# Reshaping a minibinder against a Streptomyces tail terminator

The surface this binder covers is a stretch of β-strands, rich in small hydrophobic side chains and bordered by loops, on a tail terminator protein from Streptomyces. The binder, 94 residues long, began with its second and third helices against this surface and its first and fourth at the edge. All structures and binding changes here were computed, not observed in an experiment.

Target sequence: MPWQSRLPAAIDGLVTAFKGWPRIGGADVTVRDGPSTSQSTVMEVVTVGWTGGEDAMGADSTLVNAGLGDADREQLTIRCVVAVLRGSDDISGARKRAYELLTEAGAAIAADRKLGGAVMRAWISSHSLDPAQTPQGAQAAITFEVSCDAYSGA

Starting binder: MSSERIEEIREYYERKRKVLEEILDKLLKNKDGDERTRQQNIRNTELLLKAIEKPITEELYKQIKFGILVLSQFLAGSGAFTKEELNALFRKYS

Folding the sequences together gives this model.
């Protein structure tokens, strides 16, 4: 079989894991992958594989040549964002909710570390909180990375 | 704040004004998707355009940059923009 990256399957698996997690996949939170279809009310999003803004980043793969077999190790990085809008000056509330969603993302991954069989394991490897106050009101965003170990060409 | 830093921020604002004006124009013309989300995005774009007109401070600059990031998250999937269209728009005026 020709070489085949596991990154597309990992992204799909991560979206599925988030959409299937009750505290993320419910009516209150929109989970997105790539070009989105319209959703109804959008106050809270979890975006997979795209950070947005002026310097948007997505996902990438590093191949580690194993040398002797047909399968290579892949180290995947999938960049994600939790973003929360509030209609008031409640900066603490926006920040608290963003971290609640990040915690639930971690729990969703812990419940499905193989992302439906797409990878060997997945985990949140880093996160960064952005400031919550904007000219638009209280808002919060957390950029986080999901790292995966995989074998490509499987 | 040095005059060089103020001018640097002013130049950044001029580039982002063009981005925000294109975003606003498209939102006003394209009524696809959820209307409440569209109106929210219009208001947030207008607030950022107003904020760019205020006296330049480092704090406001950081707030505007963050506000643009958040706006992009809620524009993607609004019916008016894909993430690819947003990436292209930001690159056009970078």
């Amino acid at each position: 079989m020709p070489w085949q990256s596991r990154l597309p399957a990992a992204i799909d698996g991560l979206v599925t894991a988030f959409k299937g997690w009750p505290r993320i996949g419910g009516a209150d939170v929109t989970v997105r992958d790539g070009p989105s279809t319209s959703q109804s009310t959008v106050m809270e999003v979890v975006t997979v594989g795209w950070t947005g803004g002026e310097d948007a980043m997505g996902a990438d793969s590093t191949l580690v040549n194993a040398g002797l077999g047909d399968a290579d190790r892949e180290q995947l990085t999938i960049r994600c964002v939790v973003a929360v809008l509030r209609g008031s000056d409640d900066i603490s509330g926006a920040r608290k909710r963003a971290y609640e969603l990040l915690t639930e993302a971690g729990a969703a991954i812990a419940a499905d570390r193989k992302l439906g069989g797409a990878v060997m394991r997945a985990w949140i490897s880093s996160h960064s909180l952005d400031p919550a106050q904007t000219p638009q009101g209280a808002q919060a965003a957390i950029t986080f990375e999901v790292s995966c170990d995989a074998y490509s060409g499987a | 704040m040095s005059s060089e830093r103020i001018e640097e921020i002013r130049e950044y604002y001029e580039r982002k004004r063009k981005v925000l004006e294109e975003i606003l124009d498209k939102l006003l013309k394209n009524k696809d998707g959820d209307e409440r989300t569209r109106q929210q995005n219009i208001r947030n774009t207008e607030l950022l355009l107003k904020a760019i007109e205020k006296p330049i401070t480092e704090e406001l600059y950081k707030q505007i940059k963050f506000g643009i990031l958040v706006l992009s998250q809620f524009l993607a999937g609004s019916g008016a923009f894909t993430k690819e269209e947003l990436n292209a728009l930001f690159r056009k005026y970078s």

## Leu48→Arg + Gln73→Asn

The binder's Leu48, on helix 2, lay against the target's Pro135 and Gln136. Its Gln73, on helix 3, hydrogen-bonded to target Thr47 and the Arg32 and Thr51 backbones, and touched Val81 and Ala83. The predicted interaction lost a great deal of strength against the starting design. No reliable complex emerged, and either change could have been responsible.

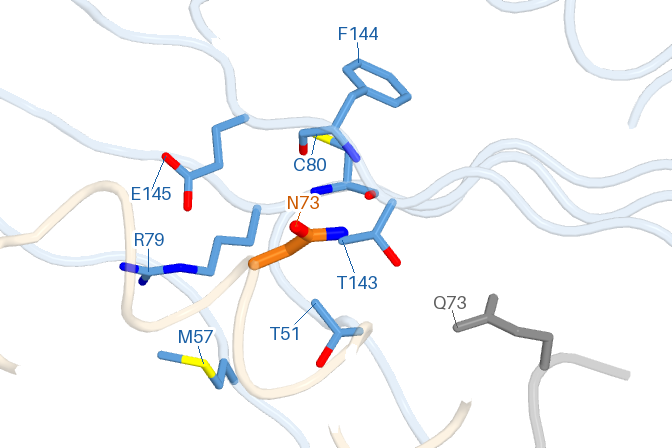
Gln73→Asn near target Thr51, Arg79 and Thr143, overlaid on the earlier pose, with the old side chain gray, the new one orange and target residues blue. These views use one predicted model apiece and draw its polar contacts as dashes; only those that persist from model to model count as bonds in the text.

## Phe74→Tyr + Thr82→Ile

Phe74, on helix 3, rested on the target's Val42, Met43, Val45, Ala83 and Leu85, while the binder's loop residue Thr82 touched target Pro35. This variant was predicted to stick far worse than the starting design and could not be placed with confidence. A hydroxyl may be costly on so greasy a patch, though the pairing leaves that unproven.

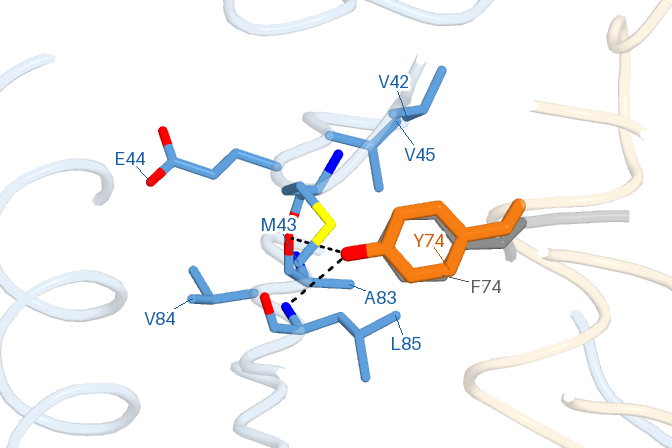
Phe74→Tyr beside target Met43, Val45, Ala83 and Leu85.

## Asn44→Leu

Asn44, on helix 2, touched the target's Gln136. The leucine variant was predicted to bind more strongly, and it became the working design. Leu44 kept that contact and also reached target Leu85, which suggests that it extended the hydrophobic cover over the strands.

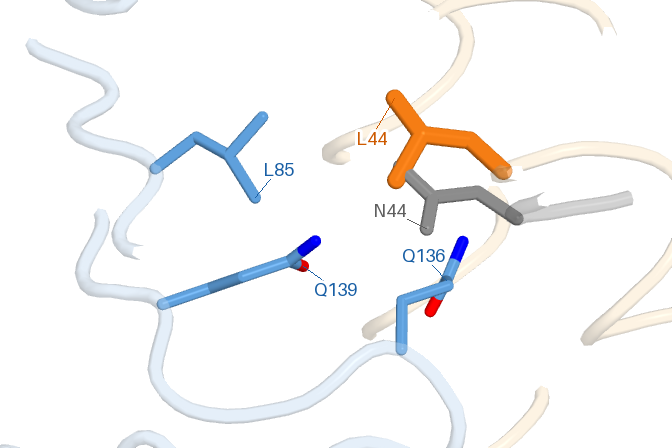
Asn44→Leu with target Leu85, Gln136 and Gln139.

## Val70→Met + Phe74→Tyr

On helix 3, Val70 leaned on the target's Gln139, and Phe74 covered the patch around Met43 and Leu85. In a word, the prediction was worse, and by a wide margin. Again there was no trustworthy pose. Tyr74 was common to two such results, making it the likelier culprit.

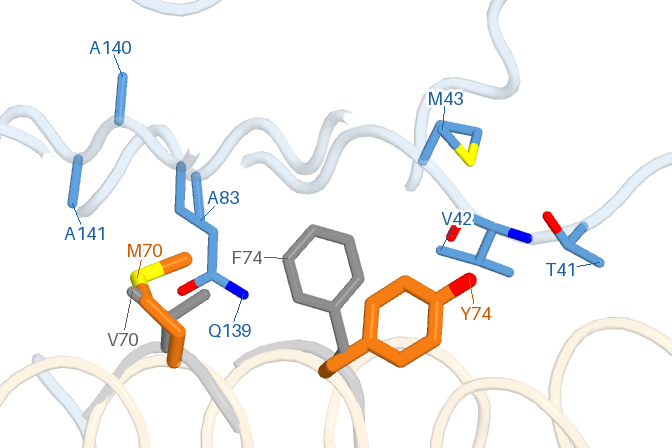
Val70→Met + Phe74→Tyr overlaid on the earlier pose, near target Met43, Ala83 and Gln139.

## Phe74→Asp + Lys83→Tyr + Phe90→Ile

Besides Phe74 on its patch, this trial altered two helix 4 residues. Lys83 touched the target's Trp50 and hydrogen-bonded to the Val48 backbone, and Phe90 lay on target Gly53 and Glu54. Versus the working design, modelled binding was far worse, with no dependable placement. Burying a carboxylate among hydrophobic residues is a plausible cause, but it was not isolated.

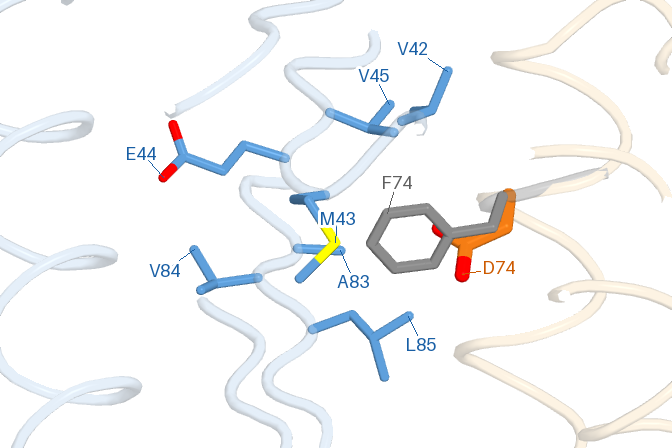
Phe74→Asp overlaid on the earlier pose, by target Met43, Val45 and Leu85.

## Arg36→Lys + Gln40→Met + Gln73→Leu

On helix 2, Arg36 grazed the target's Thr41 and Gln40 touched its Leu85. Gln73 hydrogen-bonded to target Thr47 and the Thr51 backbone, amid Trp50, Val81 and Ala83. The predicted interaction gained greatly in strength, and all three changes were kept.

Lys36 brushed target Asp33, Met40 settled on Thr41 and Met43, and Leu73 fitted against Thr47, Trp50, Gly52 and Val81. Nonpolar packing may have outweighed the lost hydrogen bonds, since burying an amide means stripping away its water. No single change can take the credit.

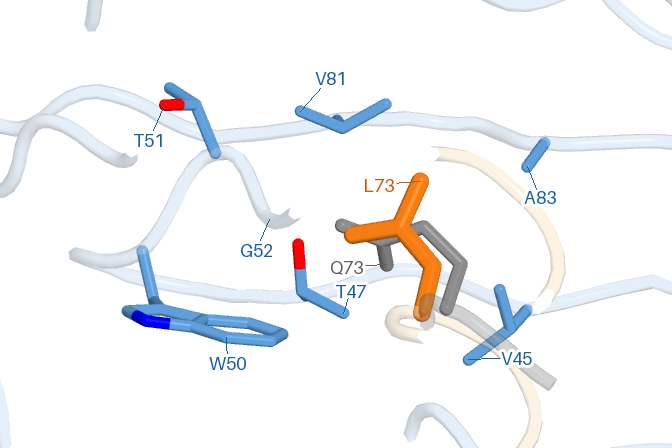
Gln73→Leu among target Thr47, Trp50, Gly52 and Val81.

## Leu71→Tyr

Leu71, on helix 3, only skimmed the target's Gln136. The binder bearing tyrosine was expected to stick far worse than the working design. Tyr71 made no more contact than leucine had, while the binder's Tyr12 let go of target Glu54. The local contacts do not explain the loss, although the ring may have disturbed the binder's own helix packing.

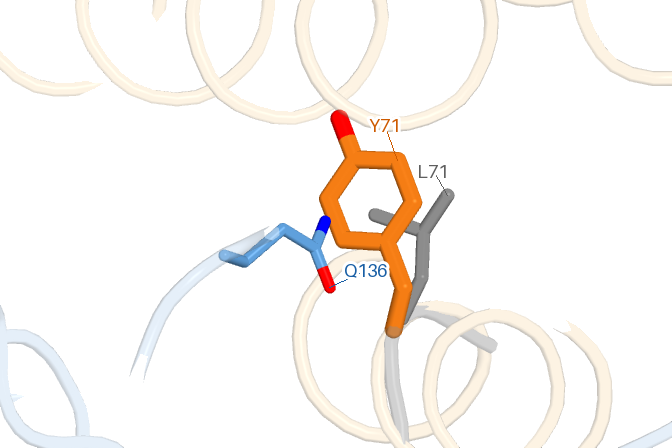
Leu71→Tyr next to target Gln136.

## Gln63→Phe

Gln63, on helix 3, lay against the target's Gln133 and Thr134. The phenylalanine variant was predicted to bind much less strongly. The ring kept both contacts and reached target Pro135, but the binder's Ala51 lost that proline, so the added bulk may have crowded the loop.

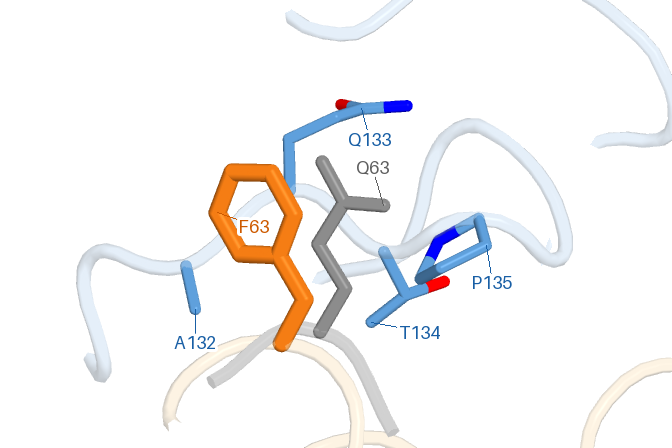
Gln63→Phe against target Gln133, Thr134 and Pro135.

## Phe74→Val

Phe74 spanned the target's Met43, Glu44, Val45, Ala83 and Leu85. The computed verdict on valine was worse. Val74 reached only Met43, which suggests that this site needs a side chain large enough to cover the patch as well as a hydrophobic one.

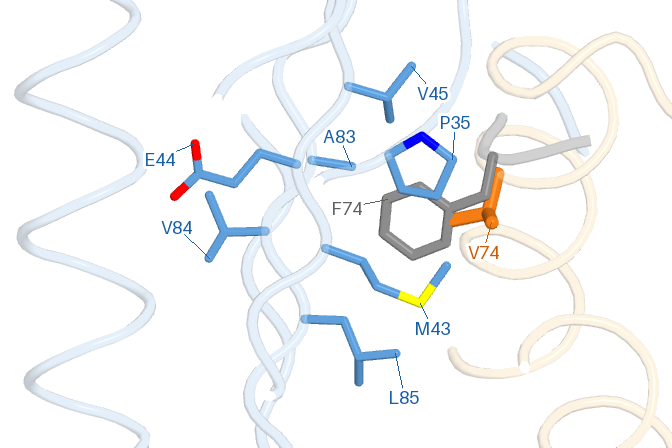
Phe74→Val over target Met43, Val45, Ala83 and Leu85.

## Gln63→Ser

This trial shortened Gln63 where it met the target's Gln133 and Thr134. Versus the working design, the variant was predicted to bind about equally well, and it was not kept. Ser63 hardly reached the loop, so the glutamine's contacts apparently contributed little.

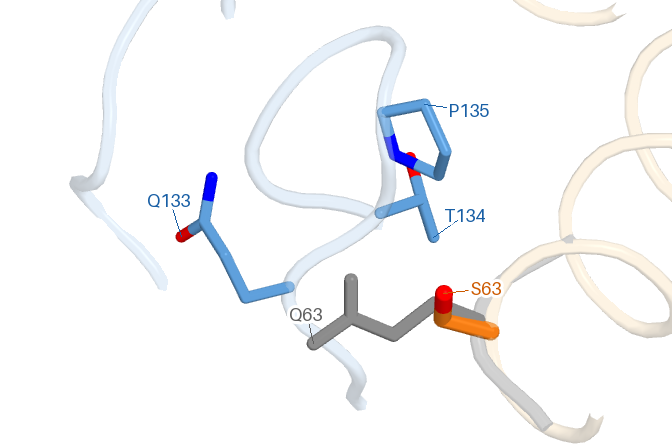
Gln63→Ser facing target Gln133, Thr134 and Pro135.

## Ser78→Lys

Ser78, on helix 3, touched the target's Val29. With lysine, the modelled interaction lost much of its strength. Yet Lys78 hydrogen-bonded to the backbones of target Asp28 and Glu44 and lay along Met43 and Val45, while the binder's Thr37 lost target Val31. Perhaps confining a long, charged side chain there cost more than the new contacts repaid.

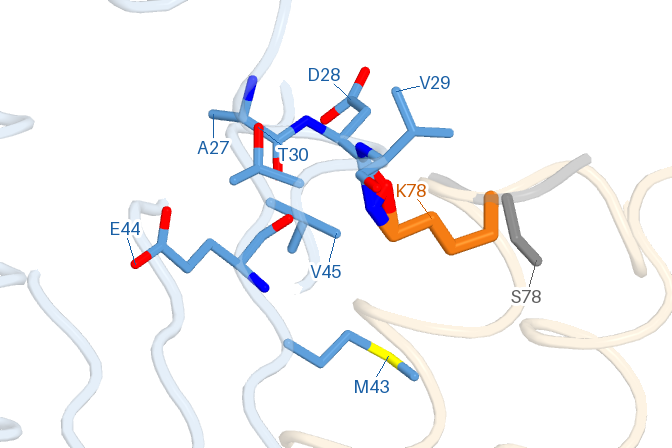
Ser78→Lys among target Asp28, Val29, Glu44 and Val45.

## Gln63→Glu

Here Gln63, beside the target's Gln133 and Thr134, took on a negative charge at nearly the same size. The variant was predicted to stick worse than the working design. Glu63 touched the same residues, so the contacts offer no explanation.

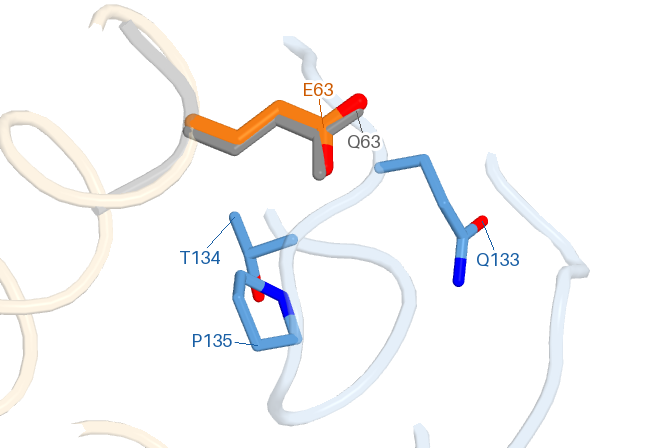
Gln63→Glu alongside target Gln133, Thr134 and Pro135.

## Val70→Lys + Phe74→Trp + Phe90→Lys

Val70 met the target's Gln139, Phe74 its hydrophobic patch, and Phe90 its Gly53 and Glu54. This variant was expected to bind far less strongly, and no credible pose was found. Tryptophan may have been too large, but either lysine could also have done the damage.

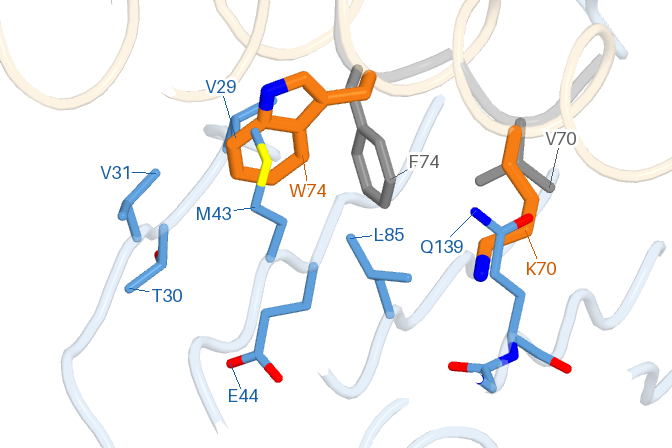
Val70→Lys + Phe74→Trp overlaid on the earlier pose, near target Met43, Leu85 and Gln139.

## Leu69→Trp + Val70→Thr

On helix 3, Leu69 touched the target's Gly53 and Val70 its Gln139. The prediction for the pair came out better, and both changes entered the working design. Trp69 hydrogen-bonded to the target's Thr51 backbone and spread over Gly52, Val81 and Ala141. Thr70 kept valine's branched shape while adding a hydrogen bond to Gln139. Either or both could account for the gain.

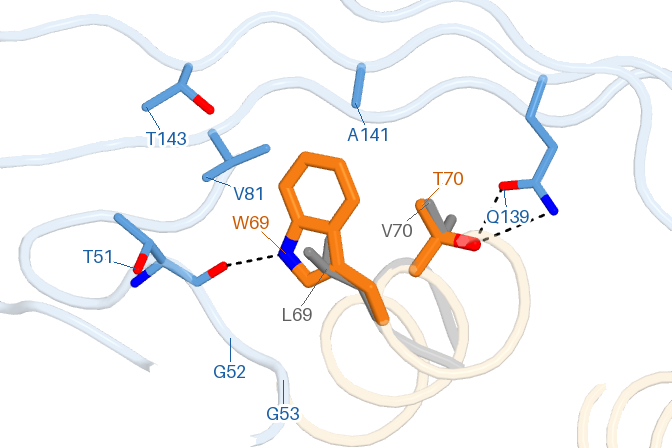
Leu69→Trp + Val70→Thr with target Thr51, Gly52, Val81, Gln139 and Ala141.

## Gln63→Glu + Trp69→Phe

Gln63 still met the target's Gln133 and Thr134, and Trp69 bridged its Thr51, Gly52, Val81 and Ala141. Computed binding was about equal to that of the working design, which stayed in place. Glu63 kept the loop contacts, and Phe69 retained Gly52 and Ala141 without the hydrogen bond. That bond therefore seemed dispensable, and glutamate's earlier penalty was either offset or dependent on context.

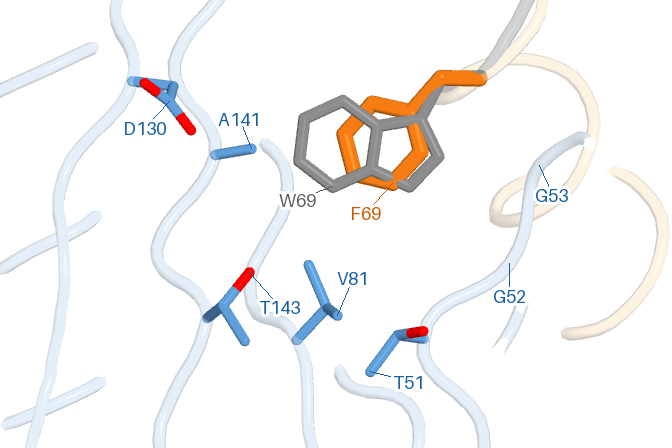
Trp69→Phe by target Thr51, Gly52, Val81 and Ala141.

## Gln63→Asp + Gly77→Val

Gln63 lay on the same target loop, while Gly77, on helix 3, scarcely touched the target's Asp28, Val29 and Val45. The predicted interaction roughly kept its strength, and neither change was adopted. Asp63 held only Gln133, and Val77 made fuller contact with all three of glycine's neighbors. There was evidently room for valine, though opposing effects may have cancelled.

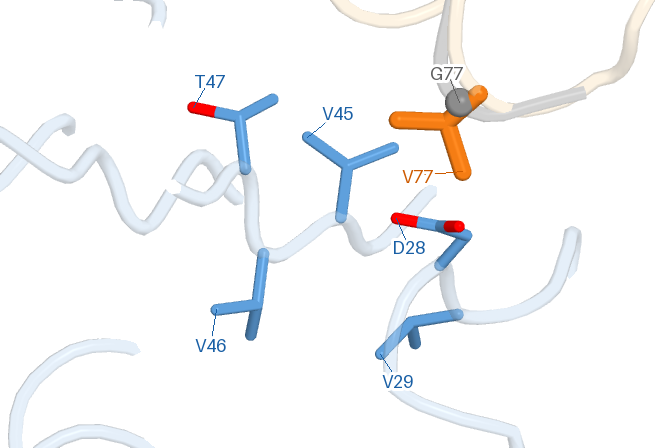
Gly77→Val against target Asp28, Val29 and Val45.

## Trp69→Val + Leu73→His

Trp69 reached from the target's Thr51 to Ala141, and Leu73 sat on its Thr47, Trp50 and Val81. This binder was expected to stick about as well as the working design and did not replace it. Val69 nearly lost touch with the target, whereas His73 hydrogen-bonded to Thr47 and the Thr51 backbone and also packed against Trp50, Gly52 and Val81. Histidine may have made up for the missing tryptophan.

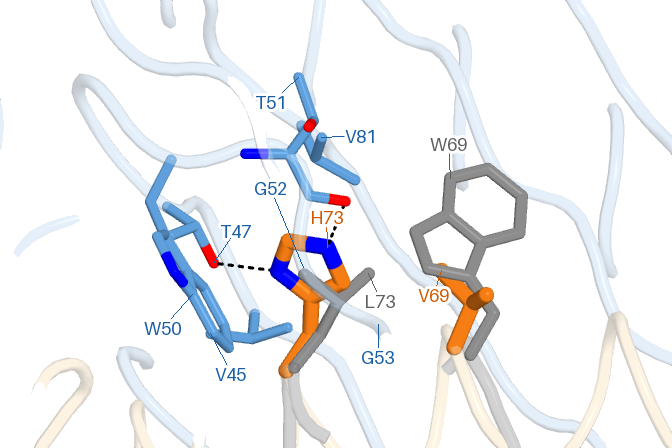
Trp69→Val + Leu73→His around target Thr47, Trp50, Thr51 and Val81.

## What this target wants from a binder

The best design carried Arg36→Lys + Gln40→Met + Asn44→Leu + Leu69→Trp + Val70→Thr + Gln73→Leu. It was predicted to bind far better than the starting design, with a confidently modelled interface.

Final binder: MSSERIEEIREYYERKRKVLEEILDKLLKNKDGDEKTRQMNIRLTELLLKAIEKPITEELYKQIKFGIWTLSLFLAGSGAFTKEELNALFRKYS

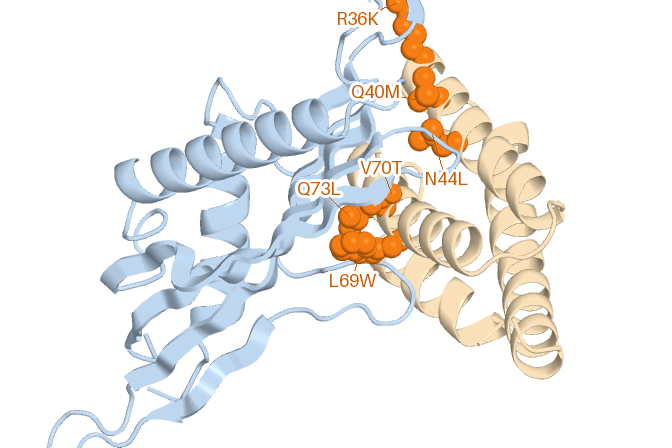
The final complex, with the target pale blue, the binder pale orange and the side chains that differ from the start as orange spheres.

The predictions favored hydrophobic cover over the target's strands. Binder position 74 did best as phenylalanine, spanning target Met43, Val45, Ala83 and Leu85. Leucine at 44, reaching Leu85, was the only gain traced to one change. Met40 on target Met43, Leu73 against Trp50 and Val81, and Trp69 with Thr70 were favored in combination. Positions 69 and 73 also accepted other pairings, including valine with histidine.

Around that center, the binder's Leu47, Leu48 and Phe66 held the target's Asp130–Gln139 stretch, and helix 4 covered target Trp50. Binder Lys16 and Lys36 formed salt bridges with target Glu54 and Asp33. None of these contacts was tested alone.

The predictions argued against replacing Phe74, and against tyrosine at 71, lysine at 78 and phenylalanine at 63. Position 63 tolerated serine, while glutamate alone was unfavorable. Extra contacts did not always bring a predicted gain, and the safest choices were nonpolar side chains sized to the patch beneath them.